Target, a DUF2508 domain-containing protein from Paenibacillus sp. IHBB 10380: MKKTWNSWFKKELEEERAEKRSLYTEVLRARARWEEAVMYFEEASGVEEIDYAIHMLEAAEIKYQMYLKQAKKIGLDRSQIYDVEESAV

Starting nanobody, numbered sequentially along the chain: QVQLQESGGGSVQAGGSLKLSCAASGRTFSVFSIGWFRQAPGQDREFVATIRLYGNTYYADSVKGRFTISRDNAKNTGYLQMNSLKPEDTAVYYCAAGLPGDYDDESEYKYWGQGTQVTVSS

The predicted pose of the binder on its target:
Amino acid sequence: MKKTWNSWFKKELEEERAEKRSLYTEVLRARARWEEAVMYFEEASGVEEIDYAIHMLEAAEIKYQMYLKQAKKIGLDRSQIYDVEESAV
Amino acid sequence: QVQLQESGGGSVQAGGSLKLSCAASGRTFSVFSIGWFRQAPGQDREFVATIRLYGNTYYADSVKGRFTISRDNAKNTGYLQMNSLKPEDTAVYYCAAGLPGDYDDESEYKYWGQGTQVTVSS
């Protein structure tokens, strides 16, 4: 009973930590892609390339917002996310 | 590098109007969200309004219906039209720019102006 309960609880904690770490990585990647889309837009020329760049920007923003929302649901600290963002830029 | 400068602050009577401007320099800020925040004496800085690149606007409940945020990307400038001003709107108003996931989270705005004082007397 005690060992089985402790093993189950420890496994739940490890799975929670792994989920947070994975989602944290996705938040960072989505942020970086949004910033990359900004740079692509700044380099774009011509009507078609600018139109494409605008859609890239919109999609990247939505993807970042989606992962950020998921991160908050599982209790990731917003300050930790933003602090790492500074070094990624 | 983006540098922001607010202008248009001043003193008005309650019920009056002011239009704040936020001029950006350095590189174009047309891809950033433009936000306005304000800080009254003795209070934390609070969200006022944000306009995203694609025109979506968001407002704090306390200013909704009275303030209108807008942007002119050709002039690299954002605006905050403030109507029906109240004494409780008295604060230093800050323009900010960045890529916020949450539009009201000041920590996601990378660039900030120095602020402009708005004073509303009864």
């Amino acid at each position: 009973m005690k060992k089985t309960w402790n093993s189950w609880f420890k496994k739940e904690l490890e799975e929670e930590r792994a989920e947070k770490r994975s989602l944290y990585t996705e938040v960072l990647r989505a942020r970086a892609r949004w910033e990359e889309a900004v740079m692509y837009f700044e380099e774009a020329s011509g009507v078609e390339e600018i139109d494409y760049a605008i859609h890239m920007l919109e999609a990247a923003e939505i993807k970042y917002q989606m992962y950020l929302k998921q991160a908050k649901k599982i209790g990731l600290d917003r300050s930790q996310i933003y602090d790492v963002e500074e070094s990624a830029v | 590098q983006v540098q922001l400068q607010e202008s248009g602050g001043g003193s008005v009577q309650a019920g009056g109007s002011l239009k704040l401007s936020c001029a950006a320099s350095g590189r174009t800020f047309s891809v950033f969200s433009i936000g306005w925040f304000r800080q009254a004496p003795g209070q934390d800085r609070e969200f006022v309004a944000t306009i995203r690149l694609y025109g979506n606007t968001y407002y704090a409940d306390s200013v909704k219906g009275r303030f209108t945020i807008s942007r002119d990307n050709a002039k690299n400038t954002g605006y905050l039209q403030m109507n029906s001003l109240k004494p409780e709107d008295t604060a230093v108003y800050y323009c900010a720019a960045g890529l916020p996931g949450d539009y009201d989270d000041e920590s996601e705005y990378k660039y900030w102006g120095q602020g402009t004082q708005v004073t509303v007397s009864s």

All structures and mutation effects described here are computed predictions, not experimental measurements.

## Mutant 1: D102->S

D102->S in CDR3 is predicted to weaken binding relative to the starting design, which remains the parent. The aspartate forms salt bridges with target K72 and R78, which a short, neutral serine cannot do. The mutant has no reliable modelled pose, so this explanation is tentative.

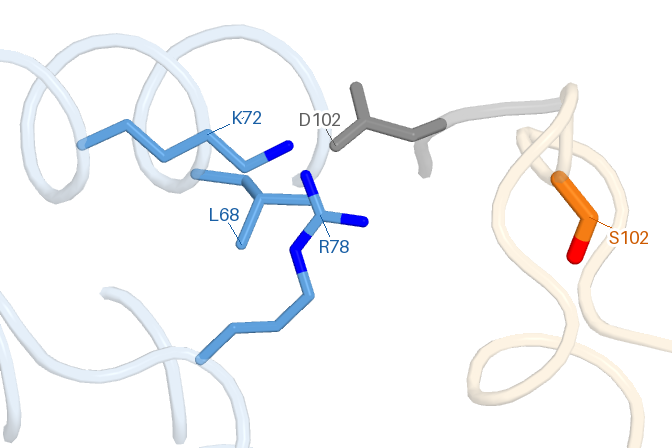
D102->S overlaid on the parent's pose near target L68, K72 and R78, with the old side chain gray, the new one orange and target residues blue. These views use one predicted model apiece and draw its polar contacts as dashes; the text goes by what most predictions agree on, which may be fewer bonds.

## Mutant 2: D102->Y

With D102->Y, predicted binding is essentially unchanged, and the parent stays. The tyrosine gives up both salt bridges but lies against target L68, K72 and R78, which may compensate. The pose also shifts, and binder E108 no longer packs against target Y64.

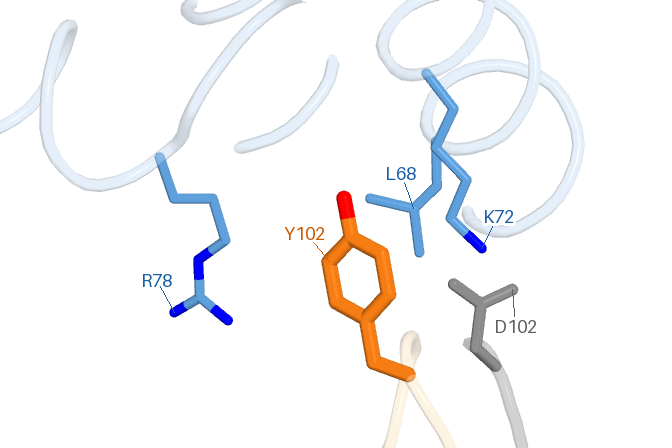
D102->Y with target L68, K72 and R78.

## Mutant 3: L53->I

L53->I in CDR2 is expected to reduce affinity and is not kept. The leucine only grazes target L57. Branching nearer the backbone might disturb the loop, but the mutant cannot be placed with confidence and the cause is unclear.

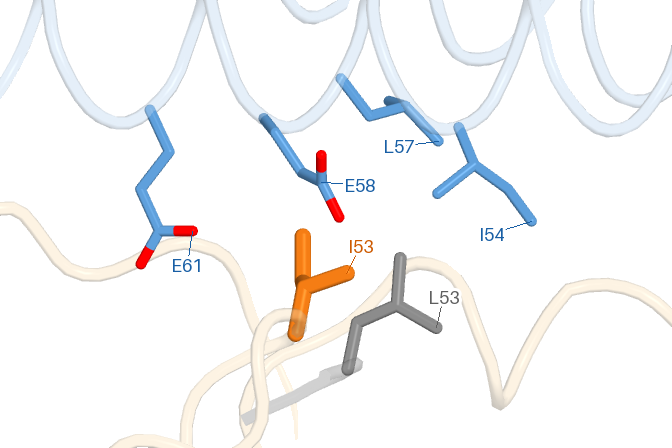
L53->I with target I54, L57, E58 and E61.

## Mutant 4: G101->N

The CDR3 mutant G101->N is expected to be a weaker binder and is discarded. The glycine makes only marginal contact with target W34, Y64, Q65 and L68. A side chain may crowd this spot or restrict the loop backbone, although the mutant's pose is too uncertain to show either.

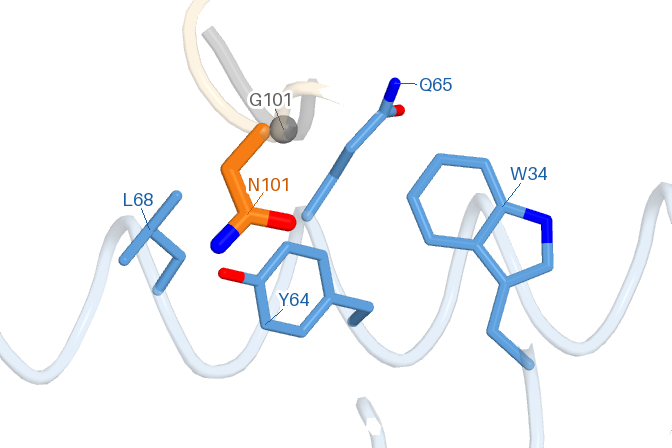
G101->N overlaid on the parent's pose near target W34, Y64, Q65 and L68.

## Mutant 5: F32->L

F32->L in CDR1 is predicted to strengthen binding, and this mutant becomes the parent. Neither side chain contacts the target consistently, so the effect is probably indirect. New hydrogen bonds join binder R27 to the backbone of target E42, binder T28 to E42, and the binder G101 backbone to target Q65, while binder E108 loses its packing against target Y64. The smaller leucine may let the loops settle more favorably.

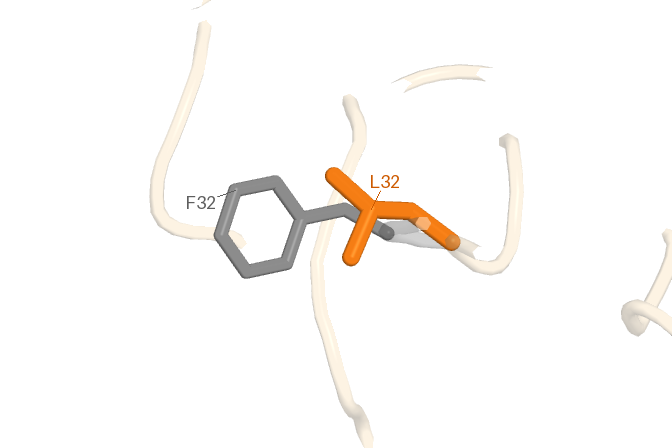
F32->L, with no target residue near enough to be drawn.

## Mutant 6: S33->Y

Predicted binding is much weaker with S33->Y in CDR1, and the parent is retained. The serine sits just within reach of target E61. An aromatic ring may be too large here, but no dependable pose is available to support that inference.

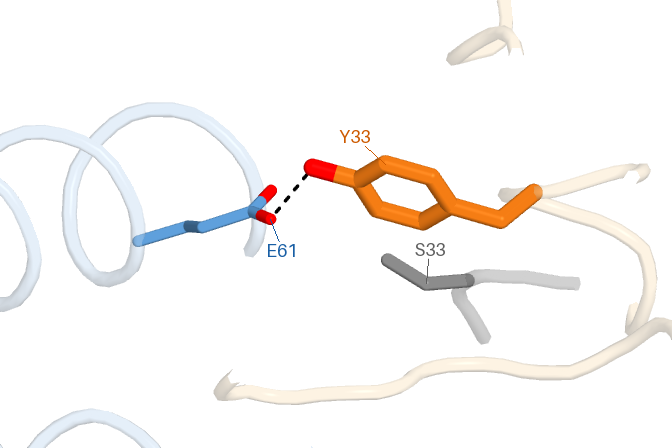
S33->Y with target E61.

## Mutant 7: D102->Y

D102->Y, now on the parent carrying L32, is expected to reduce affinity and is not adopted. The salt bridges to target K72 and R78 again disappear, and this time the ring meets only L68 and R78. Binder L32 gains contact with target W34, and binder D104 pairs with R78. However, binder L99 loses target E35 and V38, and the G101 backbone loses its hydrogen bond to target Q65. Whether ring packing can replace the charge seems to depend on the rest of the binder.

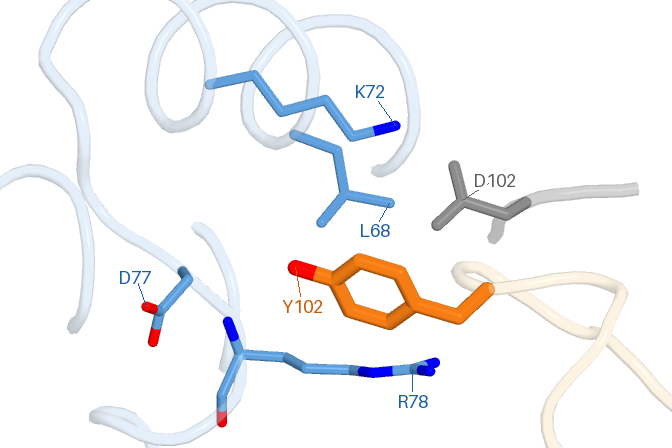
D102->Y with target L68, K72, D77 and R78.

## Mutant 8: Y54->R/L99->P

Y54->R/L99->P, in CDR2 and CDR3, is expected to enhance affinity, and both mutations pass into the new parent. The arginine keeps the tyrosine's packing against target E58 and I62 but not E61. Its positive charge may suit this acidic patch, although it forms no salt bridge. The proline rests on target R31 and W34, giving up the leucine's backbone hydrogen bond to R31 and its contacts with E35 and V38.

Binder L32 and P100 now pack against target W34, and P100 also against E61, perhaps because consecutive prolines stiffen CDR3. Binder T28 stops packing against target E42, and binder R52 loses its salt bridge to E61. Neither mutation can be credited alone.

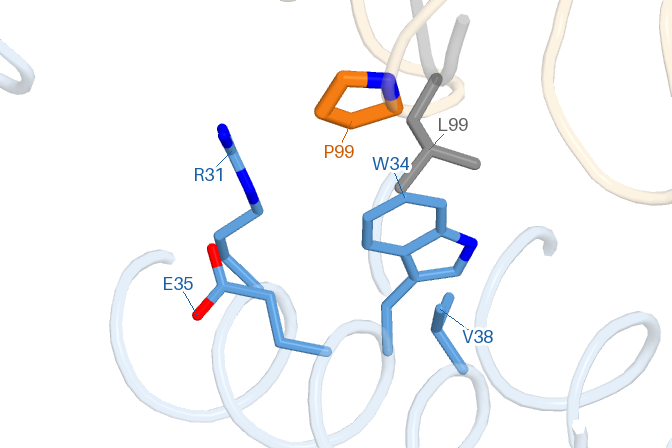
L99->P with target R31, W34, E35 and V38.

## Mutant 9: S107->E

S107->E in CDR3 leaves predicted affinity about the same, so the parent stands. The serine only brushes target Y82, whereas the glutamate packs against target R78 and forms a salt bridge with it. Binder D102 loses those same interactions, and binder E108 loses a hydrogen bond to Y82. The new acid appears to take over an existing pairing without adding one.

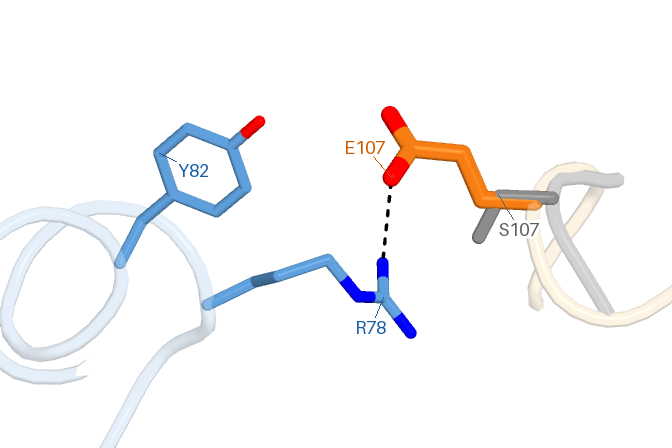
S107->E with target R78 and Y82.

## Mutant 10: R27->N/G101->Q

R27->N/G101->Q, in CDR1 and CDR3, is predicted to weaken binding greatly and is rejected. The arginine packs against target F41 and hydrogen bonds to the backbone of F41, E42 and A44, whereas the shorter asparagine makes no stable contact. In a different overall pose, the glutamine bonds to the backbone of target A30 and lies against R31, W34 and Y64. Either the lost CDR1 anchor or the added CDR3 bulk could be responsible.

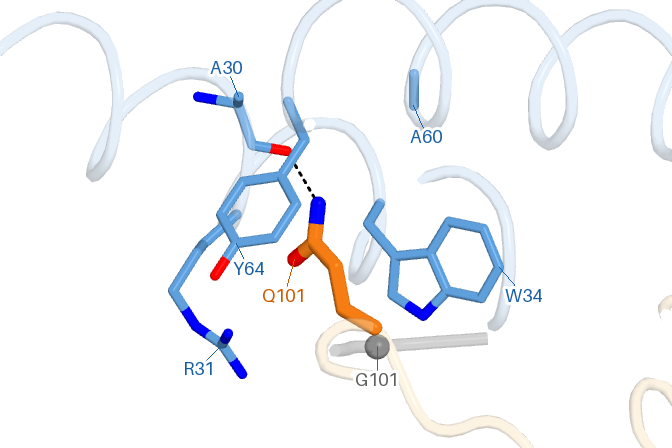
G101->Q with target A30, R31, W34, A60 and Y64, the parent overlaid on the mutant's pose.

## Mutant 11: V31->A/E108->V

V31->A/E108->V, in CDR1 and CDR3, is expected to be a much weaker binder and is dropped. The alanine still contacts target F41 and L57, and binder S30 gains contact with F41. The glutamate forms a salt bridge with target R31 and both hydrogen bonds to and packs against Y64 and Y82; valine retains only the Y82 packing. Binder D102 also stops packing against target R78. The lost polar network is a plausible cause, though the smaller alanine may contribute.

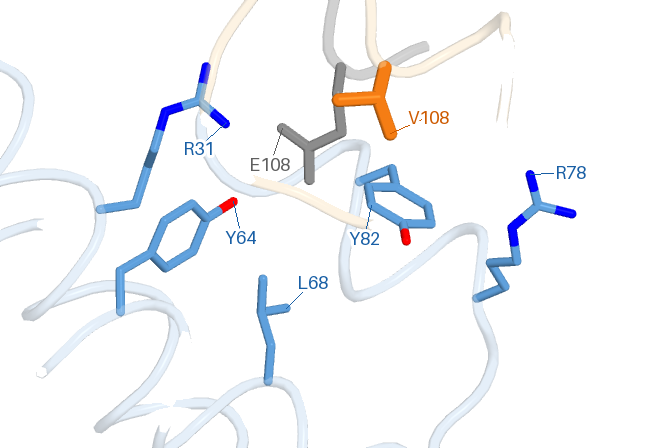
E108->V with target R31, Y64, L68, R78 and Y82.

## Mutant 12: L32->V/G101->F

For L32->V/G101->F, predicted binding is far weaker, and the parent is unchanged. The valine preserves contact with target W34, the phenylalanine packs against target R31, W34 and Y64, and binder R52 regains its salt bridge to target E61. However, binder P99 loses R31, and P100 loses both Y64 and its backbone hydrogen bond to target Q65. The ring may displace the prolines, consistent with the other replacements of G101, but its effect is not isolated.

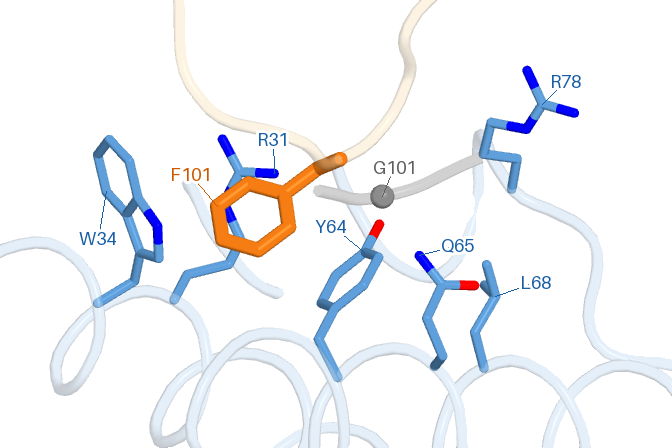
G101->F with target R31, W34, Y64, Q65, L68 and R78.

## Mutant 13: R27->H/R54->N

R27->H/R54->N is expected to reduce affinity sharply and is not carried forward. The histidine still touches target F41 but makes none of the arginine's backbone hydrogen bonds, and the asparagine no longer reaches target E58 or I62. Binder D102 also loses packing against target R78, and binder E108 its hydrogen bond to target Y82. Both mutations remove length and positive charge beside acidic target residues, so either may matter.

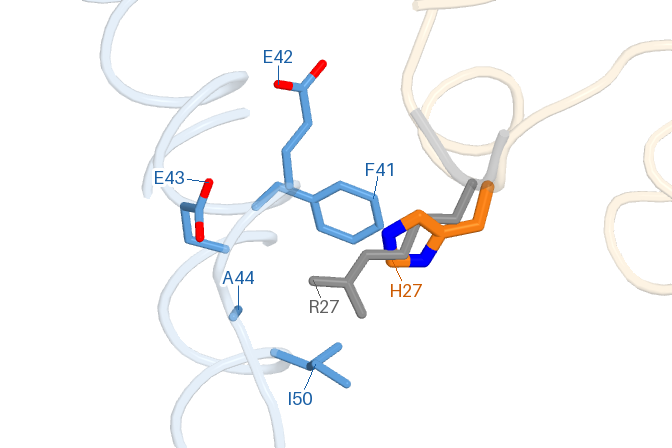
R27->H with target F41, E42, E43, A44 and I50.

## Mutant 14: P100->Q/E108->D

The CDR3 pair P100->Q/E108->D is predicted to weaken binding substantially and is set aside. The glutamine keeps the backbone hydrogen bond to target Q65 and adds one to E61, but loses the proline's packing against W34 and Y64. The shorter aspartate retains Y64, loses Y82 and pairs with target R78 instead of R31. Binder P99 gains contact with Y64 and binder K110 with W34, while binder R54 loses target E58 and I62. These new contacts apparently cannot replace the original fit.

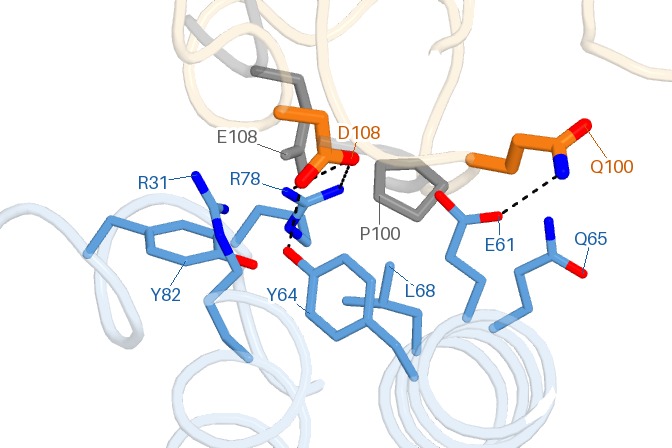
P100->Q/E108->D with target R31, E61, Y64, Q65, L68, R78 and Y82.

## Mutant 15: L53->G

L53->G is expected to give a far weaker binder, and the parent is kept. The leucine packs against target L57 in this parent, and glycine removes that contact. Binder R54 loses target I62, binder P100 loses target Y64, and binder T28 trades its hydrogen bond to target E42 for packing against V38 and E42. Since isoleucine also fares worse, leucine's particular shape seems to matter beyond its hydrophobicity.

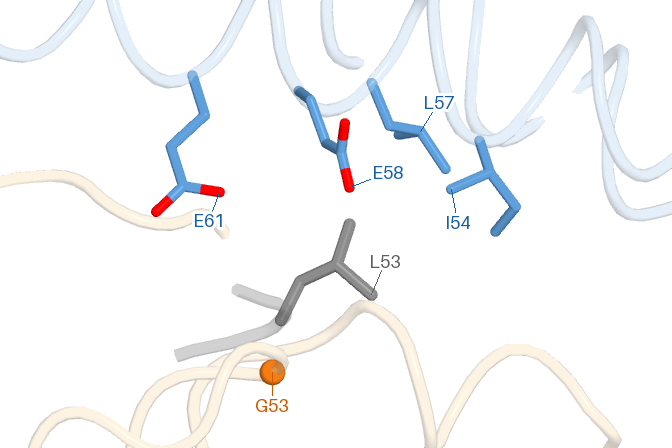
L53->G with target I54, L57, E58 and E61.

## Mutant 16: R52->Y

Predicted binding is stronger with R52->Y in CDR2, and the mutation is kept. The parent's arginine only skims target E61 and Q65, whereas the tyrosine packs against both. Binder L53 gains contact with target E58 and binder R54 with E61, although binder D102 loses packing against target R78. With the arginine no longer forming a salt bridge, a flat ring probably fits this helix surface better.

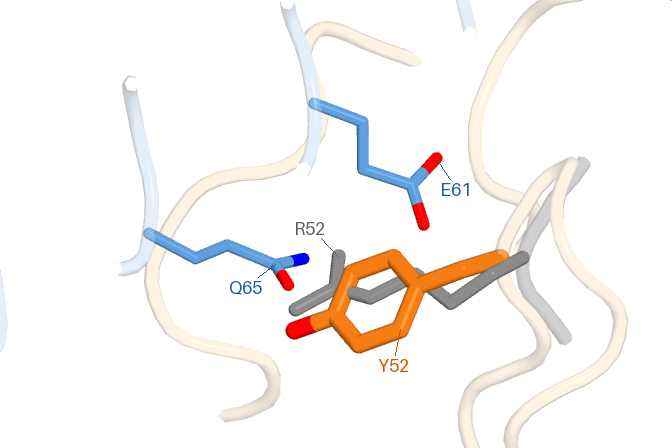
R52->Y with target E61 and Q65.

## Final design

The best design carries F32->L, R52->Y, Y54->R and L99->P. It has a confidently modelled interface and is expected to be a much stronger binder than the starting nanobody.

Final sequence: QVQLQESGGGSVQAGGSLKLSCAASGRTFSVLSIGWFRQAPGQDREFVATIYLRGNTYYADSVKGRFTISRDNAKNTGYLQMNSLKPEDTAVYYCAAGPPGDYDDESEYKYWGQGTQVTVSS

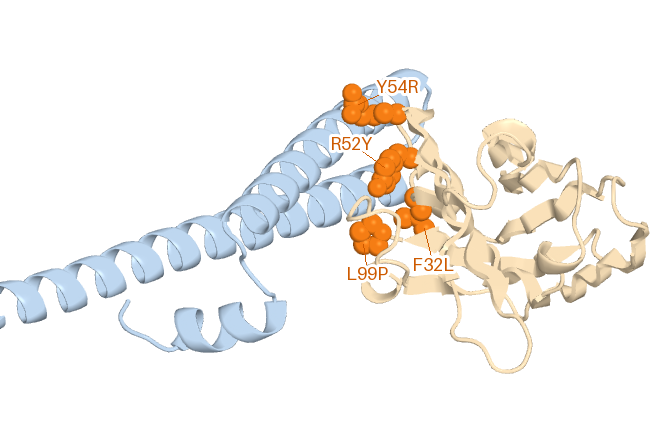
The final complex, with the target pale blue, the binder pale orange and side chains that differ from the start as orange spheres.

## What the predictions favor

In CDR1, the predictions favor a long hydrogen bond donor, R27, against the backbone of target F41, E42 and A44, with binder T28 bonding to E42. Hydrophobic binder residues lie alongside: V31 on target F41 and L57, and L32 on target W34.

In CDR2, they favor close packing along the target helix from L57 to Q65, supplied by an aromatic ring at binder position 52, leucine at 53 and arginine at 54.

In CDR3, they favor compact P99 and P100, which together cover target R31, W34, E61 and Y64, followed by glycine at 101. Binder acids meet the target's basic residues: D102 pairs with K72, D105 with R78, and E108 with R31 while also hydrogen bonding to Y64. Binder K110 remains near the like-charged R31 and is not tested.

The predictions disfavor bulk at binder positions 33 and 101, isoleucine or glycine at 53, and serine at 102, where tyrosine is at best neutral. An extra acid at 107 brings no gain. Shortening R27, R54 or E108, or replacing P100, also appears costly, though that evidence comes only from double mutants.